User: A phenylalanine sits on a helix lined with glutamates and lysines, at the centre of a site on a bacterial polymerase nucleotidyl transferase domain-containing protein. How does this antibody Fv meet it?

Target: MKTTQTLILEYLSDKKSEFGQKYYINKFGLFGSFARNEQTKNSDIDIIYILEKGKKITYFELFELEKILEKRFNRKIELINFKYLNPIIKYKSLKDIIYV

Starting Fv: VH: DVQLQESGPSLVKPSQTLSLTCSVTGDYISNKLWSWIRKFPGNRLEYMGYVMASGDTDYNPSLKSRISITRDTSKNQYYLDLNSVTTEDTATYYCANINRGYWGQGTLVTVSA VL: DIVLTQSPATLSVTPGNSVSLSCRASQSIEDFLHWYQQKSHESPRLLIKYANMLESGIPSRFRGRGRGTRFRLSINSVETEDFGMYFCQQVYGNPSTFGGGTKLEIK

Model: Every structure and outcome here is a computed prediction, untested by experiment. Numbering runs sequentially along each chain, without an antibody scheme. Binder residues carry VH or VL, and unlabelled residues are the target's.

That phenylalanine, F63, lies against VH N99 and VL V91. VL follows the helix past E66, K67, E70 and K71, while VH covers Y59, the acidic D44 and E78, and the loop bearing Y84 and N86. Each trial is compared with the incumbent, the best design so far.

User: Should VH N99->G go into the affinity-maturation round?

Model: No, it is predicted to undermine binding. The CDR-H3 asparagine rests against F63 and E66 and hydrogen-bonds to E66. Glycine hardly reaches either, so it probably leaves a gap at the centre of the site.

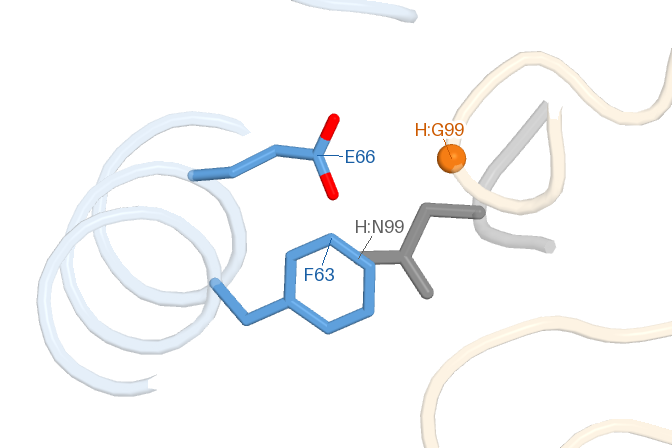
VH N99->G, with the old side chain in gray, the new residue in orange, and target F63 and E66 in blue. Dashes in these pictures mark polar contacts in a single prediction; the text counts only contacts that most of the models share.

User: Evaluate VH S30->A + VH R100->W against the incumbent.

Model: The variant is predicted to match it, so neither substitution is kept. Alanine gives up serine's hydrogen bond to the Y84 backbone. Tryptophan trades arginine's salt bridges with D44 and E78 for packing across D44, K76, I77 and E78 and a hydrogen bond to E66. Gains and losses may cancel.

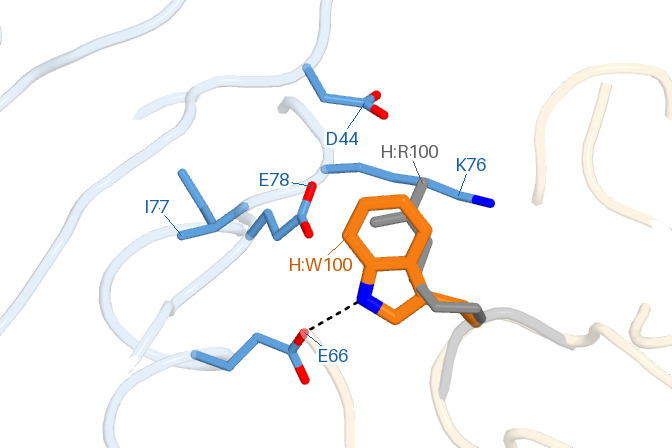
VH R100->W among target D44, E66, K76, I77 and E78.

User: With VH D56->W, does the binder become less sticky?

Model: Yes, far less, by prediction. The CDR-H2 aspartate forms a salt bridge with K56, which a bulky, neutral tryptophan cannot replace. That is a plausible cause, though the variant cannot be placed reliably on the target.

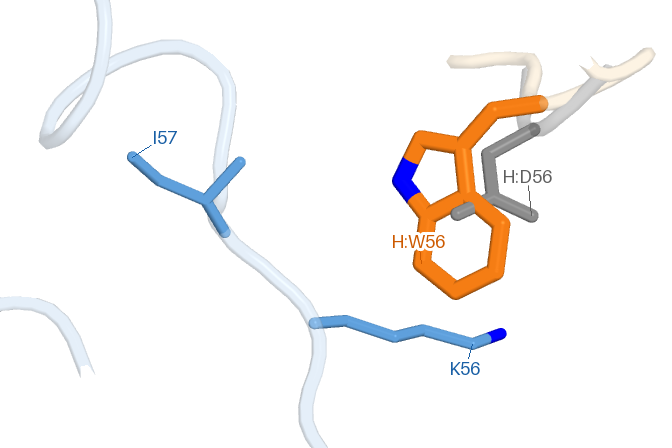
VH D56->W laid onto the earlier design's pose, near target K56 and I57.

User: Is VL Y50->D worse at binding than the incumbent?

Model: Yes, it is predicted to be far worse. This CDR-L2 tyrosine hydrogen-bonds to E66 and lies against K67, while its backbone bonds to K71. The variant's arrangement is uncertain, but aspartate would remove the ring and bring negative charge near E66 and E70.

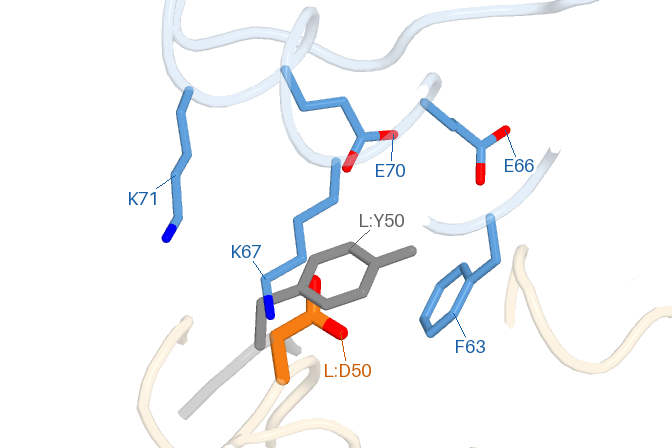
VL Y50->D beside target F63, E66, K67, E70 and K71.

User: Should VL Y50->T go forward?

Model: No, predicted binding falls sharply, again without a trustworthy structure. Threonine is neutral, so repulsion cannot explain both results. The tyrosine's reach toward E66 and its broad face against K67 probably matter.

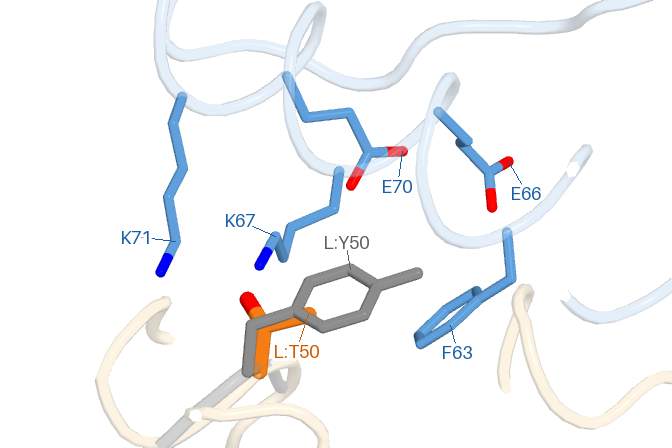
VL Y50->T beside target F63, E66, K67, E70 and K71.

User: How does VH N31->I + VL M53->Q compare with the incumbent?

Model: It is predicted to underperform by a wide margin. VH N31 originally rests on I80, and VL M53 on E70 and K71. The variant has no dependable placement, so its contacts cannot show which substitution is responsible.

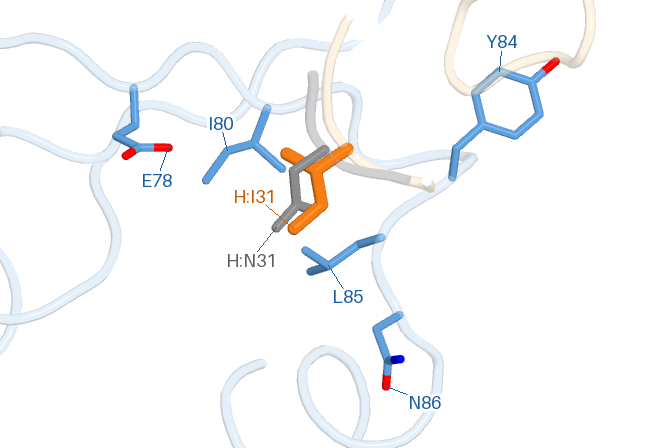
VH N31->I near target E78, I80, Y84, L85 and N86.

User: Does VH K32->N + VL Y50->R make the binder less sticky?

Model: Yes, much less in the model, and its position on the target is unresolved. Asparagine cannot keep the lysine's salt bridge to E78, and arginine would put positive charge near K67 and K71. Losing the tyrosine could be enough by itself.

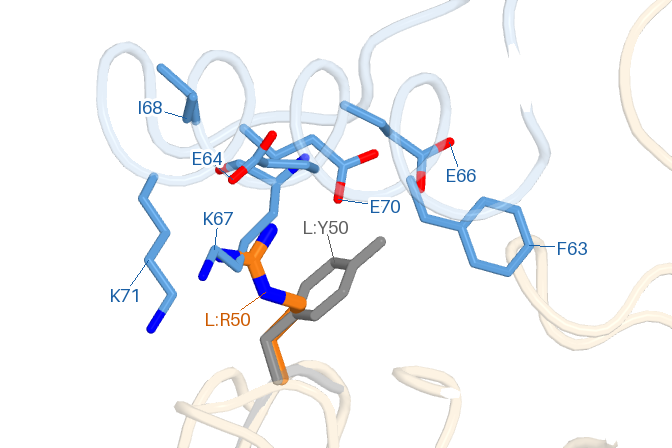
VL Y50->R laid onto the earlier design's pose, near target E66, K67, E70 and K71.

User: Is VH A53->D + VH S54->N worse at binding than the incumbent?

Model: No, it is predicted to be better, and it becomes the incumbent. Both CDR-H2 positions touch Y84 before and after. VH N31 gains a hydrogen bond to the N86 backbone, while VH D56 loses its packing against K56. The pair may seat VH better on the Y84 loop, but neither substitution can take the credit alone.

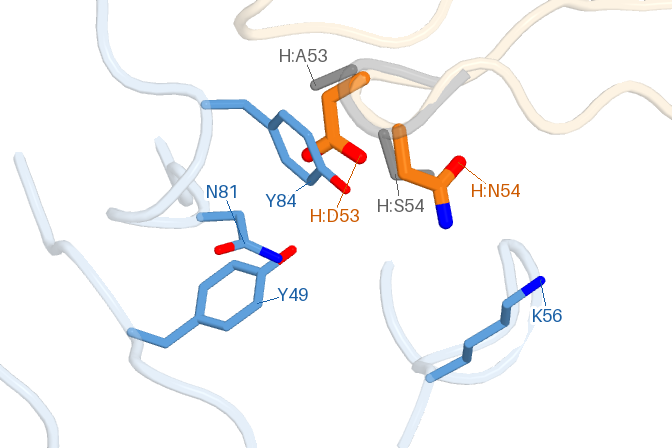
VH A53->D + VH S54->N near target Y49, K56, N81 and Y84.

User: Does VH N99->V belong in the maturation round?

Model: No, it is expected to weaken binding severely, and no reliable complex emerges. Valine branches close to the backbone and has no amide, so it may fit poorly where asparagine meets F63 and the charged E66.

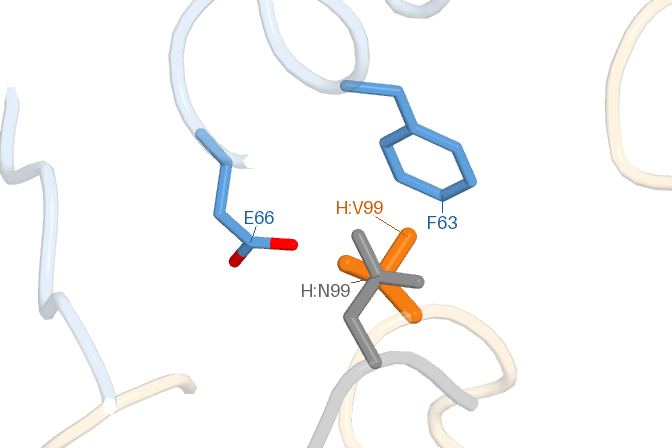
VH N99->V laid onto the earlier design's pose, beside target F63 and E66.

User: Evaluate VH L33->P against the incumbent.

Model: It is predicted to outperform it greatly and is carried forward. Proline sits against Y59 as leucine does, but now VH N99 and the VH I98 backbone also hydrogen-bond to Y59, and VL Y50 presses against E66. The compact, rigid ring may shape CDR-H1 so that Y59 settles closer to CDR-H3. This apparently outweighs losing the VH N31 contact with I80 and the VH R100 salt bridge to E78.

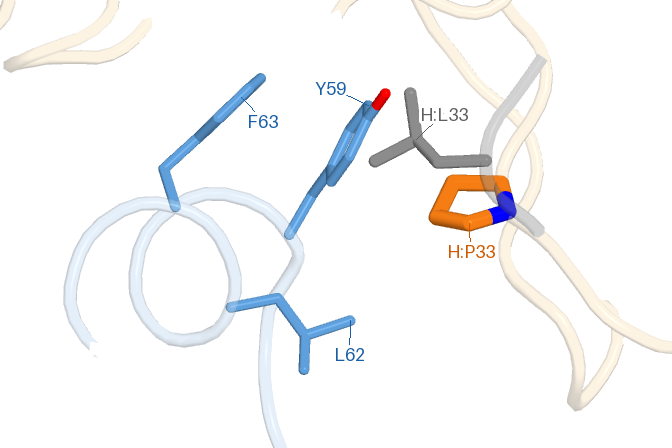
VH L33->P beside target Y59, L62 and F63.

User: With VL Y50->T + VL Y92->F, is the binder less sticky?

Model: Yes, it is modelled as less sticky. Threonine keeps the K67 contact and the backbone bond to K71, but loses E66 and a hydrogen bond to the F63 backbone. The CDR-H3 bonds to Y59 also disappear. Either ring at VL 92 only grazes F60, making threonine the likelier cause.

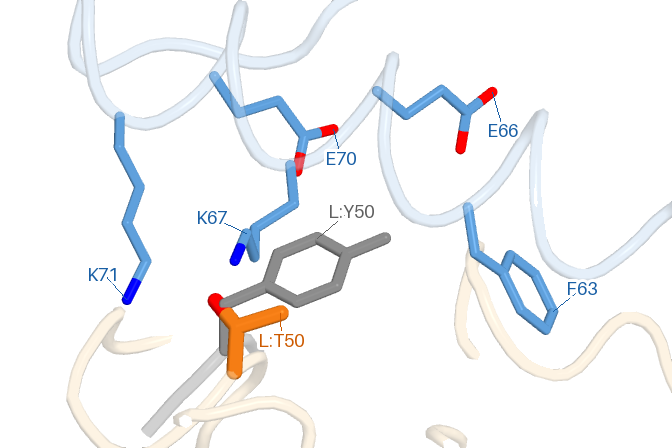
VL Y50->T among target F63, E66, K67, E70 and K71.

User: Is VH N31->S + VH N99->Q a worse binder than the incumbent?

Model: No, predicted binding improves, and both substitutions are kept. Serine retains the hydrogen bond to the N86 backbone and also bonds to that of Y84. Glutamine preserves packing against Y59, F63 and E66, although asparagine's hydrogen bonds go, as does the VH I98 bond to Y59. Fit may therefore matter more at VH 99 than those bonds, but the individual effects are not separated.

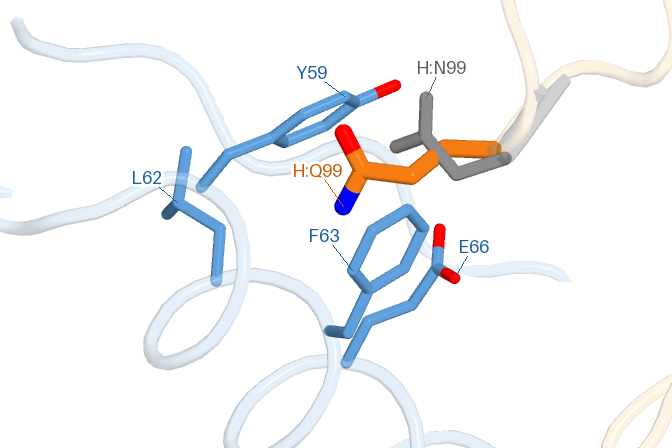
VH N99->Q beside target Y59, L62, F63 and E66.

User: Should VH N54->S + VL G93->T go into the maturation round?

Model: It is optional, since predicted binding is about the same, and the incumbent stays. Serine still lies against Y84, and VL 93 remains at the fringe of F60. VH adds packing near K56, T58 and F60, while VH R100 loses its bond to the I77 backbone. Asparagine at VH 54 appears dispensable.

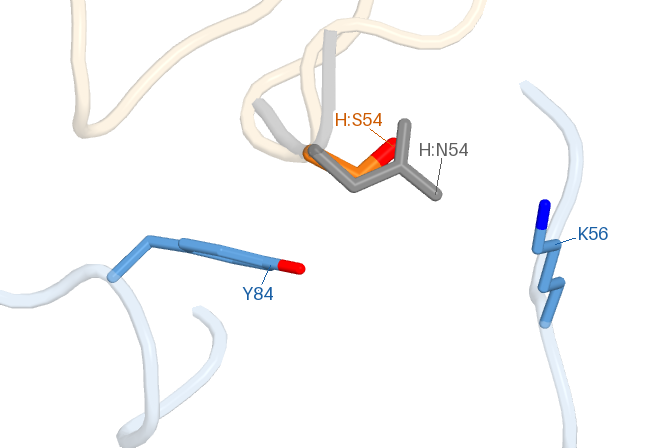
VH N54->S near target K56 and Y84.

User: How does VH M52->Y + VL F32->Y measure up to the incumbent?

Model: It is computed to fall far short. At VH 52, tyrosine leaves methionine's partner Y59 to touch L62 and hydrogen-bond to Y49. VH S31 loses its bonds to the Y84 loop, and VH R100 its bond to I77. VL 32 keeps E64 and K67, which suggests, without proving, that the ring at VH 52 displaces VH.

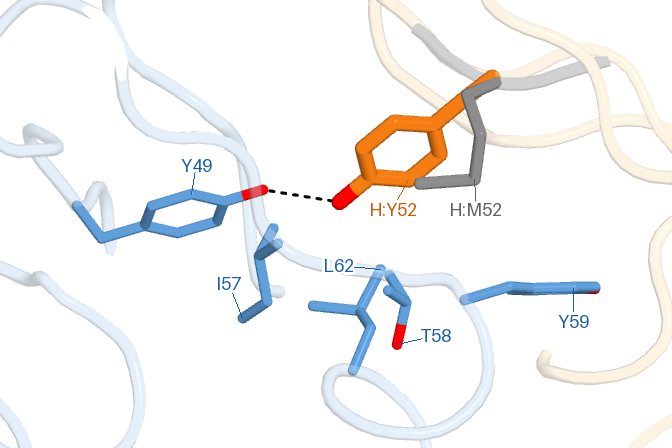
VH M52->Y among target Y49, I57, T58, Y59 and L62.

User: Does VH S30->D leave the binder less sticky?

Model: No, it is predicted to be equally sticky, and it is not adopted. Serine only brushes Y84, whereas aspartate hydrogen-bonds to N86. VL F32 gains contact with F63, but VH R100 loses its I77 bond. An added hydrogen bond may bring little when it replaces bonds to water.

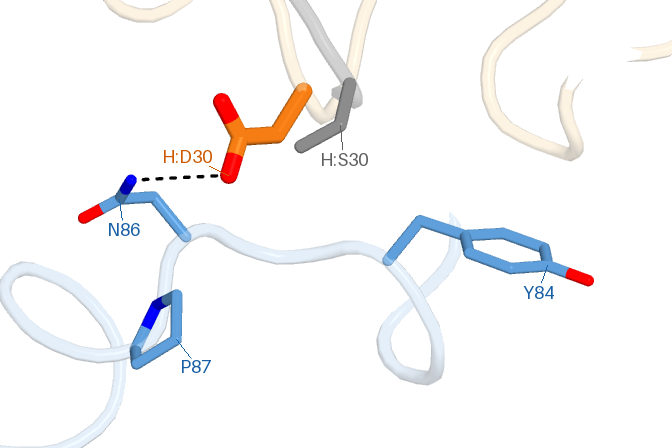
VH S30->D near target Y84, N86 and P87.

User: Is VH I98->R + VL D31->G worse at binding than the incumbent?

Model: Yes, it is predicted to be worse. Arginine extends isoleucine's F63 contact to Y59 and L62, but VH Q99 comes away from Y59 and F63. Glycine removes the aspartate's salt bridges to K67 and K71. Crowding, lost charge pairing or both could explain the decline.

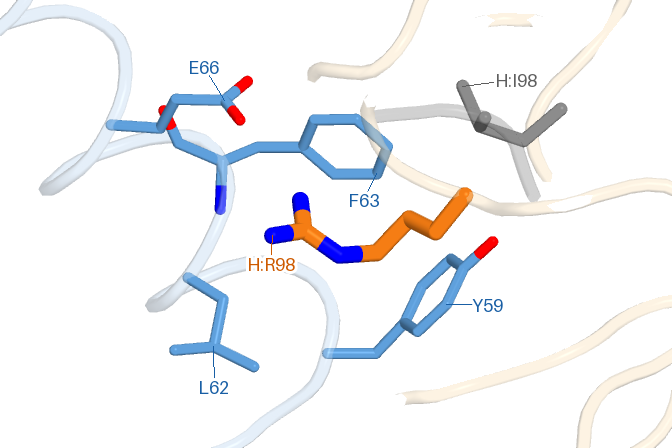
VH I98->R beside target Y59, L62, F63 and E66.

User: Should VH R100->W + VL N94->L go forward?

Model: No, the pair is expected to undermine binding. Tryptophan lies across D44, K76 and E78 but forfeits the D44 salt bridge and the I77 backbone bond. Leucine touches F60 as asparagine does. Since the earlier pair containing this tryptophan is neutral, the cause could be the leucine or the changed background; the contacts do not settle it.

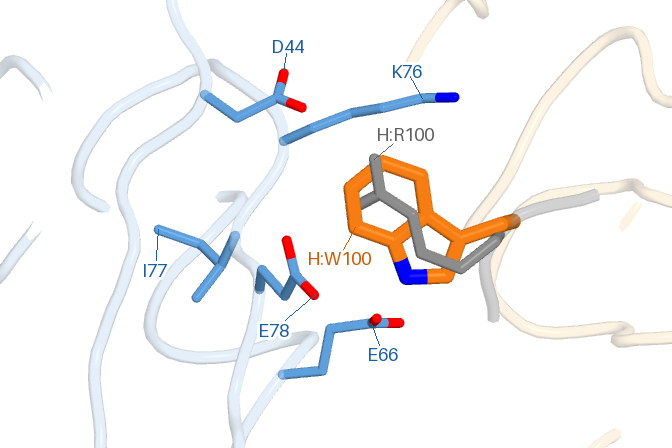
VH R100->W near target D44, E66, K76, I77 and E78.

User: Evaluate VH Y28->T + VH K32->V against the incumbent.

Model: It is predicted to underperform heavily. Threonine scarcely reaches N86, where tyrosine rests, and valine has no lasting contact to replace lysine's salt bridge with E78. VH S31 also loses its bonds to the Y84 loop. CDR-H1 seems to lose its hold, and a restored bridge from VH R100 to E78 does not compensate.

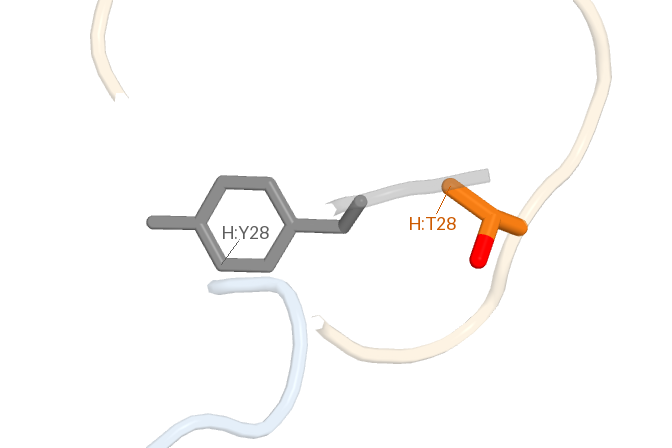
VH Y28->T, with the old binder laid onto the new pose and no target residue close enough to draw.

User: Which design is best overall?

Model: The best carries VH N31->S + VH L33->P + VH A53->D + VH S54->N + VH N99->Q, with VL unchanged. It is predicted to bind far better than the start, with a confidently modelled interface.

Final Fv: VH: DVQLQESGPSLVKPSQTLSLTCSVTGDYISSKPWSWIRKFPGNRLEYMGYVMDNGDTDYNPSLKSRISITRDTSKNQYYLDLNSVTTEDTATYYCANIQRGYWGQGTLVTVSA VL: DIVLTQSPATLSVTPGNSVSLSCRASQSIEDFLHWYQQKSHESPRLLIKYANMLESGIPSRFRGRGRGTRFRLSINSVETEDFGMYFCQQVYGNPSTFGGGTKLEIK

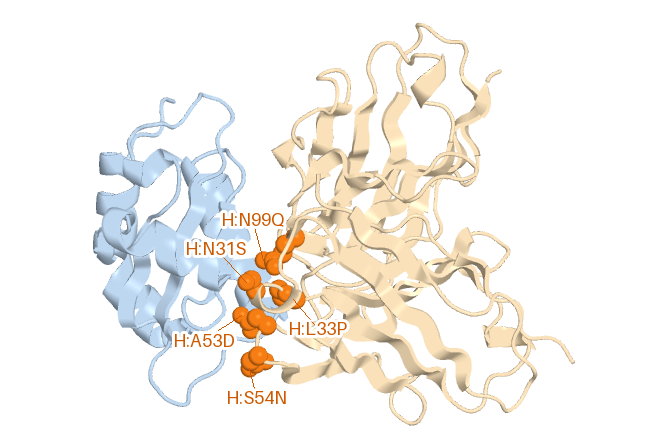
The final complex, with the target pale blue, the binder pale orange, and side chains that differ from the start as orange spheres.

User: What does this target want from a binder?

Model: The predictions favor a close fit around Y59 and F63. Proline at VH 33 is the clearest individual gain, working beside hydrophobic VH M52 and VH I98 and an amide side chain at VH 99. Further along the helix, they favor tyrosine at VL 50 to span E66 and K67.

At the Y84 loop, they favor small polar residues at VH 31, 53 and 54, with VH Y28 against N86, though this evidence comes from paired substitutions. Around the rim, the favored designs keep complementary charges: VH D56 with K56, VH K32 with E78, VH R100 with D44, and VL D31 with K67 and K71. VH 30 appears tolerant.

The predictions argue against replacing VL Y50, putting glycine or valine at VH 99, or putting tryptophan at VH 56. Less directly, they disfavor extra bulk at VH 52 or VH 98, and changes that strip away the rim's charge pairs or loosen CDR-H1 from the Y84 loop.